Substitutions in a minibinder against a DinB superfamily protein

The target is a DinB superfamily protein from Bacillaceae, possibly a single domain of it.

Target sequence: MTKEEIRQAHLGYLNWIDSLSKLNEEKANTPYKTGKWSPNEIIMHLAEWDRFTLVQRIPSMREGEKLEAFPNFEAFNAKAATLAHEQTFKETLSYAKQQRQKIMEQLEAITEVEWDKVFYIGDHKETIRNYFTSFVEHDYHHRVQISTE

Starting minibinder: MMTLEELKEIFERKKEELREKYAKELGGEEGRDNLFPYEPYLAAINELRAVYEYLKAKIEEAQ

A model of the two together, with the target as the first chain:
């Protein structure tokens, strides 16, 4: 995806987050399918990976840098679900919007040429462009889970 | 010559095949719902995406 296409996808994500305010707290805390996450858990999961990316990834995404492998994502996701249970869905939506807006601000400051500079996550080659293209794809994966009910 | 539309359809199908492959590797028959932070999956998707962009550019040059 181009930098502009990714920016537009993040704007779409923010609009999607706003649209979820119509879900009441009871529906938001009901799993979208038996044995799966609730909308509140899904949004907090997205928001916590946004926070991780903002704090642990974006500052270090520079040519030749070797970043640590991702944390144990099962433990990370379980913690995100616990955090969702400690607040209202309205609070989760506000937090998710704030984290994504911060990511958008950081990405805007990064020049197009830097988007294709190679760095590493663990032993794997990565770029800002590829990371955030996969990020957008992950967003749509979860958006379908909420909207296909 | 393949159209951009046909190429995109193939790319989306291949992405789903990769997701299914790695989901089964991690979560067995039911698979795993979230693969975003799994580096082998991300590396495979990055390579598939590079091939897609190359072919897309070739089709665009021919139009």

All structures and outcomes here were predicted by a model, and none was checked by experiment.

The first mutant put valine in place of Phe36, a binder loop residue that rested against the target's Phe135 and His138. It came out behind in the prediction, so the starting design remained the reference, the design to beat. The model could not place the mutant with confidence. Valine is probably too short to fill the space an aromatic ring occupied.

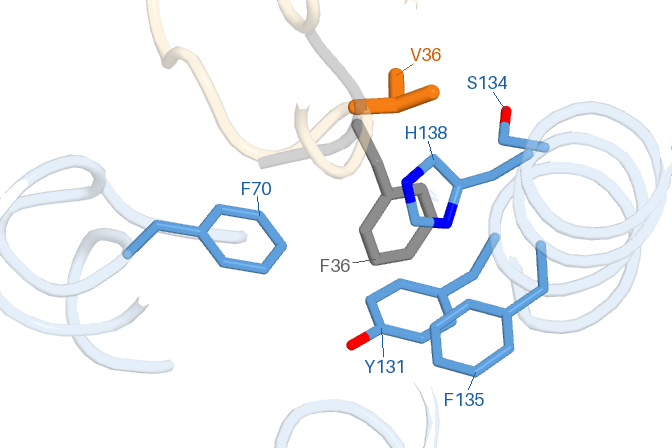
Valine in place of Phe36 near the target's Phe135 and His138, with the old side chain gray, the new one orange and target residues blue. Throughout, dashed lines are the polar contacts of just the one model drawn; the text goes by what most predictions agree on, which may be fewer bonds.

Next came histidine in place of Lys15, which formed a salt bridge from the binder's first helix to the target's Glu137. The predicted effect was strongly positive, and this mutant became the reference. His15 only grazed Glu137, but other contacts shifted: the binder's Glu30 replaced its Asp33 as the partner of target Lys36, while Asp33 engaged target His141 and His142. The binder's Arg32 lost a salt bridge and its Asn34 a hydrogen bond. The rearrangement may have helped, but histidine's own contacts do not explain the gain.

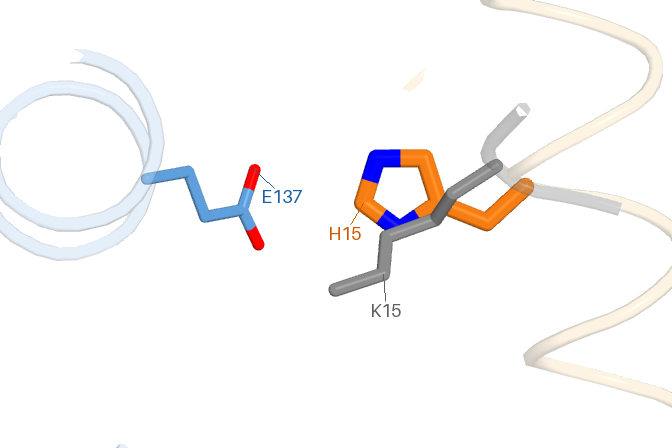
Histidine in place of Lys15, beside the target's Glu137.

The third mutant combined lysine in place of Arg19, histidine in place of Tyr38 and glutamate in place of Leu42. Arg19 and Tyr38 had only brushed the target's Glu137 and Phe73, respectively, while Leu42 lay against its Phe70. By the model, this mutant was far less likely to bind, and it was dropped. No reliable pose emerged. A charge next to Phe70 could be costly, though the substitutions cannot be judged separately.

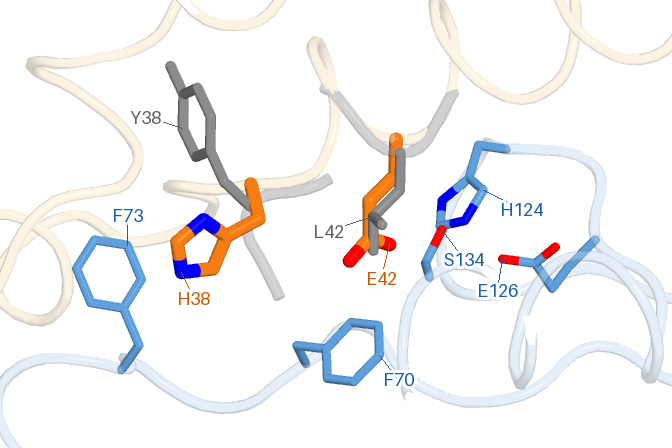
Glutamate in place of Leu42 and histidine in place of Tyr38, overlaid on the reference pose near the target's Phe70 and Phe73.

Proline then went in place of Glu39, early in the binder's third helix. The glutamate had touched the target's Ala69, Phe70 and His124 and hydrogen-bonded to the Phe70 backbone. The substitution was predicted to be highly deleterious and was not kept. Pro39 still met Phe70 and His124, but the hydrogen bond vanished, as did one from the binder's Asn46 to the backbone of target Lys125. A compact, rigid ring may be a poor substitute for a long polar side chain here.

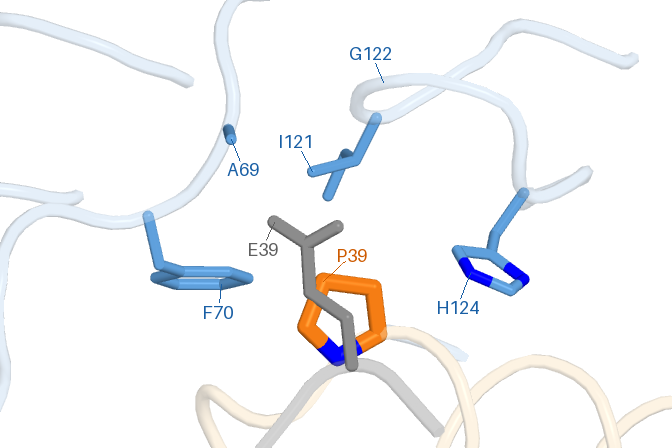
Proline in place of Glu39, with the target's Ala69, Phe70 and His124.

Farther along that helix, aspartate was tried in place of Arg49. The arginine had lain against the target's Thr133, hydrogen-bonded to Ser134 and the Asn130 backbone, and formed a salt bridge with Glu137. The mutant fell far behind the reference. Asp49 made only glancing contact with Asn130, presumably because it lacks arginine's reach and hydrogen-bond donors, and it brings a negative charge toward Glu137.

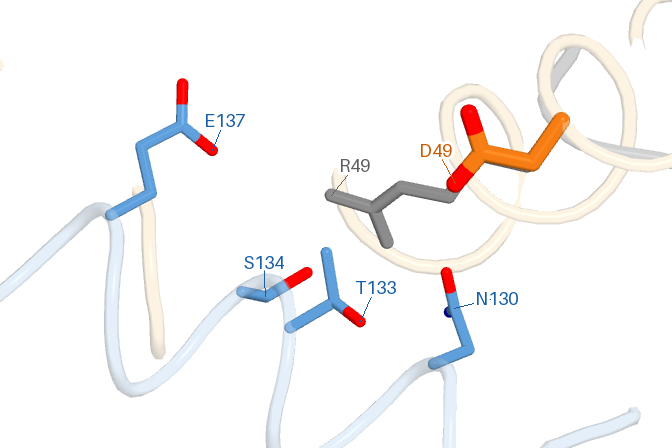
Aspartate in place of Arg49, with the target's Asn130, Thr133, Ser134 and Glu137.

The sixth mutant had tyrosine in place of both Arg32 and Asp33, in the second helix, and phenylalanine in place of Leu42. Arg32 had scarcely reached the target's His141, Asp33 had hydrogen-bonded to His141 and Gln145 while touching His142, and Leu42 had contacted Phe70. The predicted effect was strongly negative, leaving the reference unchanged. The binder's placement became uncertain. Crowding by the rings or loss of the aspartate's bonds could be responsible.

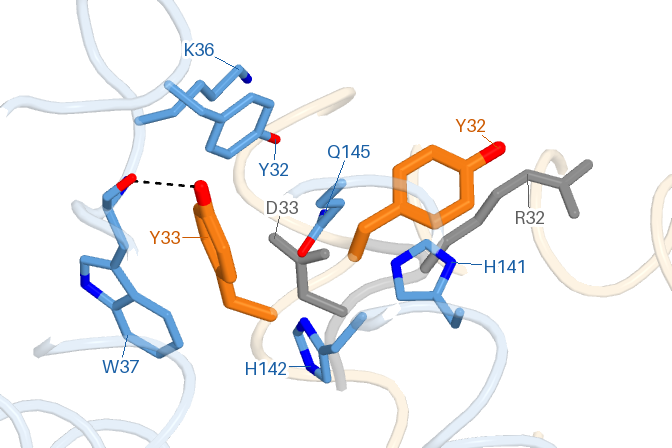
Tyrosine in place of Asp33 and Arg32, near the target's Trp37, His141, His142 and Gln145.

Aspartate in place of Glu39 shortened the side chain that reached the target's Ala69, Phe70 and His124. The model rated this mutant much less likely to bind, and it was set aside. It had no trustworthy pose. Since the charge was unchanged, length seems to matter at this position.

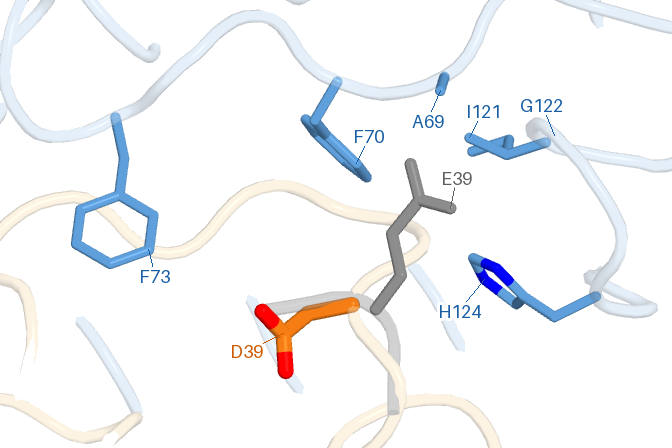
Aspartate in place of Glu39, overlaid on the reference pose near the target's Ala69, Phe70 and His124.

Back in the binder's loop, glutamate went in place of Pro37, which nestled against the target's Trp49, Phe70 and Phe73. This mutant came out far behind and was discarded. Glu37 kept those neighbors and even added a hydrogen bond to Trp49. The likely cost was moving a charged group out of water and in among aromatic rings, which that bond could not repay.

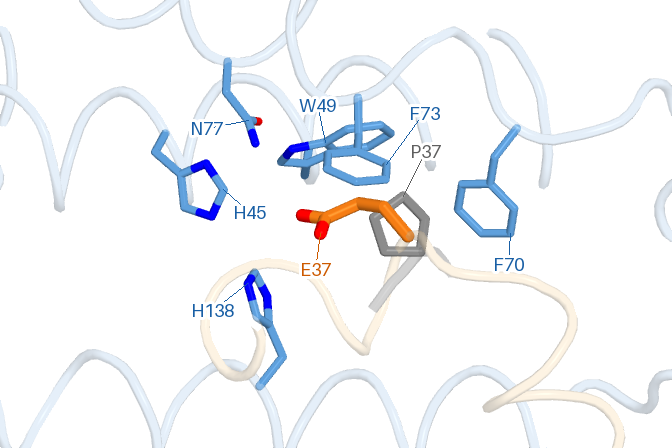
Glutamate in place of Pro37, among the target's Trp49, Phe70 and Phe73.

Glutamine in place of Pro37 faced the same aromatic residues of the target. It was predicted to be neutral, and the reference kept its proline. Gln37 touched the same rings, although the binder's Phe36 lost contact with target Phe70 and Tyr131. Glutamine is close to glutamate in shape, which suggests that charge caused the previous loss.

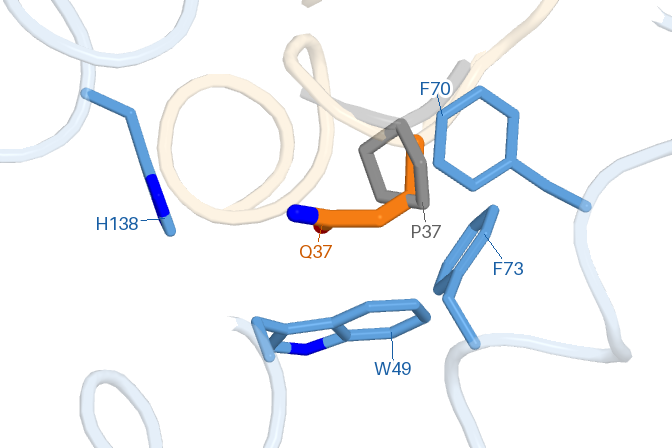
Glutamine in place of Pro37, among the target's Trp49, Phe70 and Phe73.

The tenth mutant carried histidine in place of Phe36, which in this reference sat among the target's Phe70, Tyr131, Ser134, Phe135 and His138. The predicted effect was sharply negative, so phenylalanine stayed. The model found no convincing arrangement for the complex. Histidine is aromatic, but probably too small and polar for this largely hydrophobic pocket.

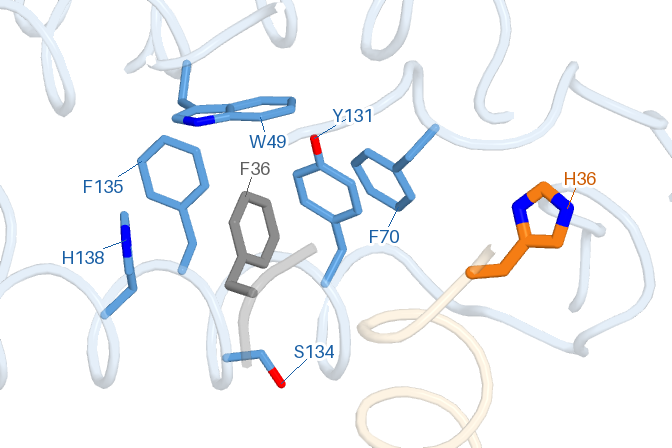
Histidine in place of Phe36, overlaid on the reference pose near the target's Phe70, Tyr131, Phe135 and His138.

The next mutant had lysine in place of His15, tyrosine in place of Arg32 and glutamine in place of Glu39. His15 and Arg32 had just skimmed the target's Glu137 and His141, respectively, while Glu39 contacted Ala69, Phe70 and His124. The combination came out ahead in the prediction and became the reference.

Lys15 restored the salt bridge to Glu137, Tyr32 lay against His141, and Gln39 retained only His124. Elsewhere, the binder's Glu29 paired with target Lys33, its Asp33 touched target Trp37, and its Tyr41 hydrogen-bonded to Glu137. No one substitution can take the credit. Still, position 39 evidently could do without its charge and its bond to Phe70 in this setting, and glutamine preserved the length that proline and aspartate lacked.

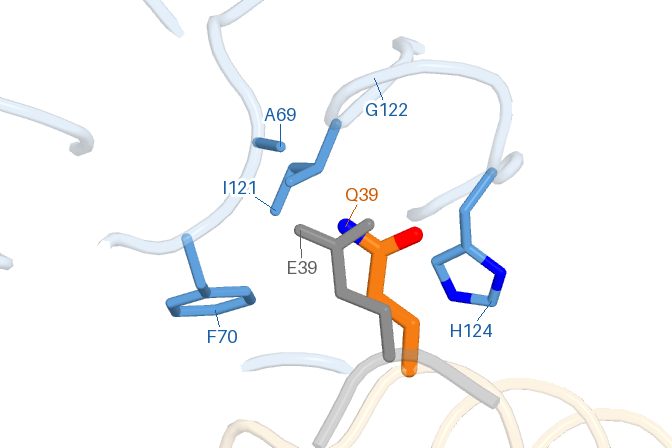
Glutamine in place of Glu39, with the target's Ala69, Phe70 and His124.

Aspartate in place of Glu30, alanine in place of Asp33 and tryptophan in place of Tyr41 were then tried together. Glu30 had paired with the target's Lys36, and Tyr41 had hydrogen-bonded to Glu137. Asp33 had touched Trp37 and His142 and bonded to His141, Gln145 and, through its backbone, His138. This mutant was predicted to be much less likely to bind and was not adopted. Ala33 kept only Trp37 and the backbone bond, Asp30 turned to His141 and Gln145, and Trp41 hardly reached Glu137. The disrupted polar network is a plausible cause.

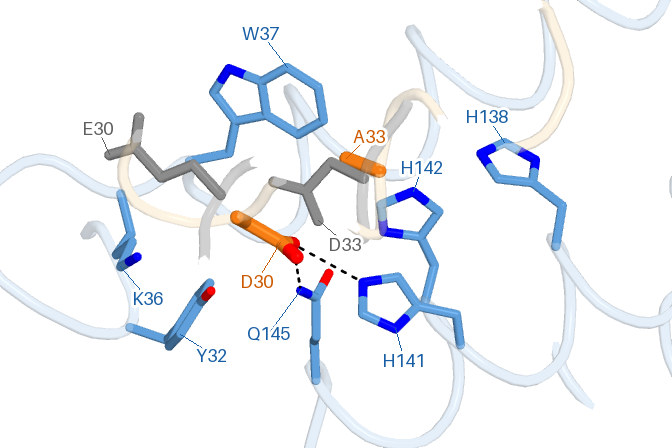
Alanine in place of Asp33 and aspartate in place of Glu30, near the target's Lys36, Trp37, His141 and Gln145.

Another mutant put histidine in place of Lys15, methionine in place of Pro37 and asparagine in place of Ala43. The old residues had, respectively, paired with the target's Glu137, rested on Trp49, Phe70 and Phe73, and brushed His124. The prediction was essentially level, and the reference stood. His15 hydrogen-bonded to Glu137, Met37 occupied the aromatic patch, and Asn43 bonded to His124, while the binder's Phe36 lost touch with target Trp49. Each substitution may have been tolerated, or their effects may have canceled.

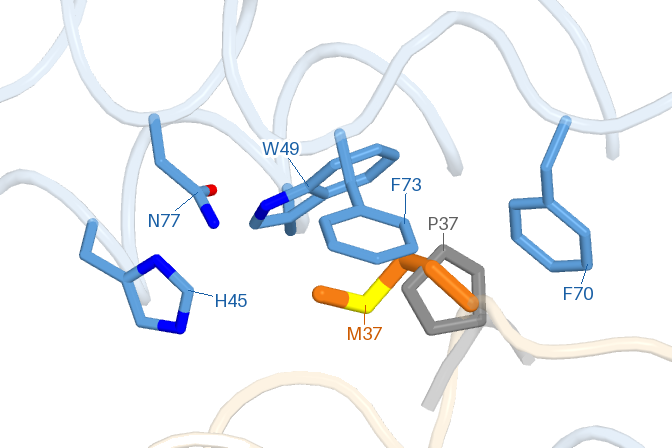
Methionine in place of Pro37, with the target's Trp49, Phe70 and Phe73.

Aspartate in place of Glu30 was also tried alone, shortening the partner of the target's Lys36. The predicted effect was negligible, so glutamate stayed. Asp30 formed the same salt bridge, perhaps because a flexible lysine can meet either acid. This points to Ala33, Trp41 or the combination as the source of the earlier loss.

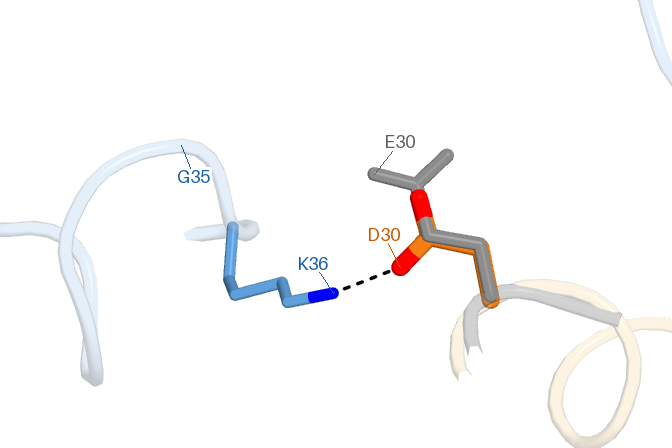
Aspartate in place of Glu30, beside the target's Gly35 and Lys36.

Then came asparagine in place of Asp33, leucine in place of Phe36 and lysine in place of Leu42. Asp33 had bonded to the target's His138, His141 and Gln145, Phe36 had filled its pocket, now including Trp49, and Leu42 had touched Phe70. The combination was predicted to be deleterious and was not kept. Asn33 lost the backbone bond to His138, and Leu36 no longer reached Phe70 or Tyr131. Lys42 gained a salt bridge to target Glu126, but the binder's Lys15 and Glu29 lost theirs. An underfilled pocket would fit the other results at position 36, though it was not isolated here.

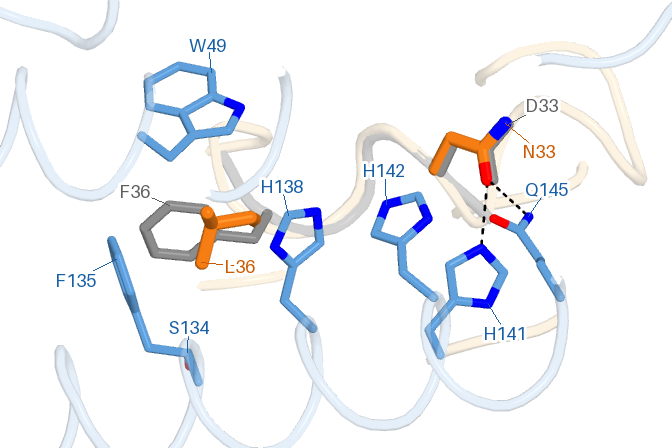
Asparagine in place of Asp33 and leucine in place of Phe36, near the target's Phe135, His138, His141 and Gln145.

Leucine in place of Asp33 changed only the residue that bonded to the target's His138, His141 and Gln145. The mutant landed far behind in the prediction, and aspartate remained. Leu33 still touched Trp37 and His142, but traded those bonds for a backbone bond to target His45. The binder's Glu30 and Tyr41 also lost their polar contacts. A nonpolar side chain apparently cannot satisfy this histidine-rich patch.

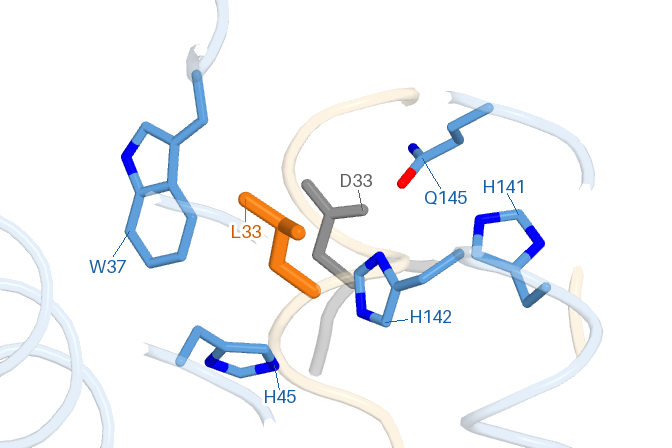
Leucine in place of Asp33, with the target's Trp37, His45, His141, His142 and Gln145.

Valine went in place of Asn34, a second-helix residue that touched the target's Phe73 and hydrogen-bonded to Asn77. The substitution was predicted to be neutral and was not carried forward. Val34 kept the Phe73 contact without the hydrogen bond, suggesting that the bond contributed little.

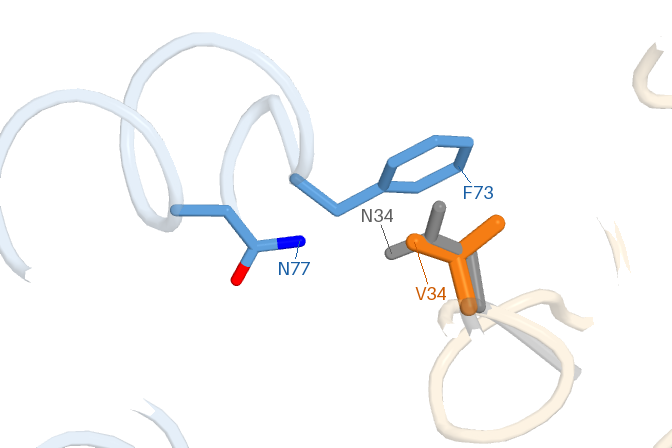
Valine in place of Asn34, beside the target's Phe73 and Asn77.

The best design overall was the eleventh mutant, which had a confidently modelled interface and came out far ahead of the start in the prediction. With Lys15 restored, it differed from the start only by tyrosine in place of Arg32 and glutamine in place of Glu39.

Final minibinder: MMTLEELKEIFERKKEELREKYAKELGGEEGYDNLFPYQPYLAAINELRAVYEYLKAKIEEAQ

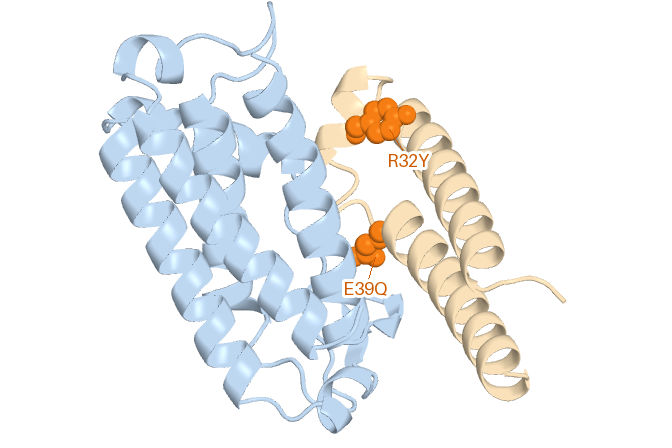
The final complex, with the target pale blue, the binder pale orange and the side chains that differ from the start as orange spheres.

Against this target, the predictions favor a binder loop that fits the aromatic surface. Position 36 did best with phenylalanine, filling the pocket around the target's Phe70, Tyr131, Phe135 and His138. Position 37 accepted proline, glutamine and, in combination, methionine against target Trp49, Phe70 and Phe73.

Around that loop, the model favors aspartate at binder position 33 for the target's His141 and Gln145, and arginine at 49 for its Ser134 and Glu137. Position 39 appears to need a long polar side chain near target His124. Tyrosine at 32 belonged to the best design but was never tested alone. There was more latitude at 15, with lysine or histidine, at 30, with either acid, and at 34.

The predictions argue against smaller or more polar residues at binder position 36, a nonpolar residue at 33, proline or aspartate at 39, and negative charge at 37 or 49.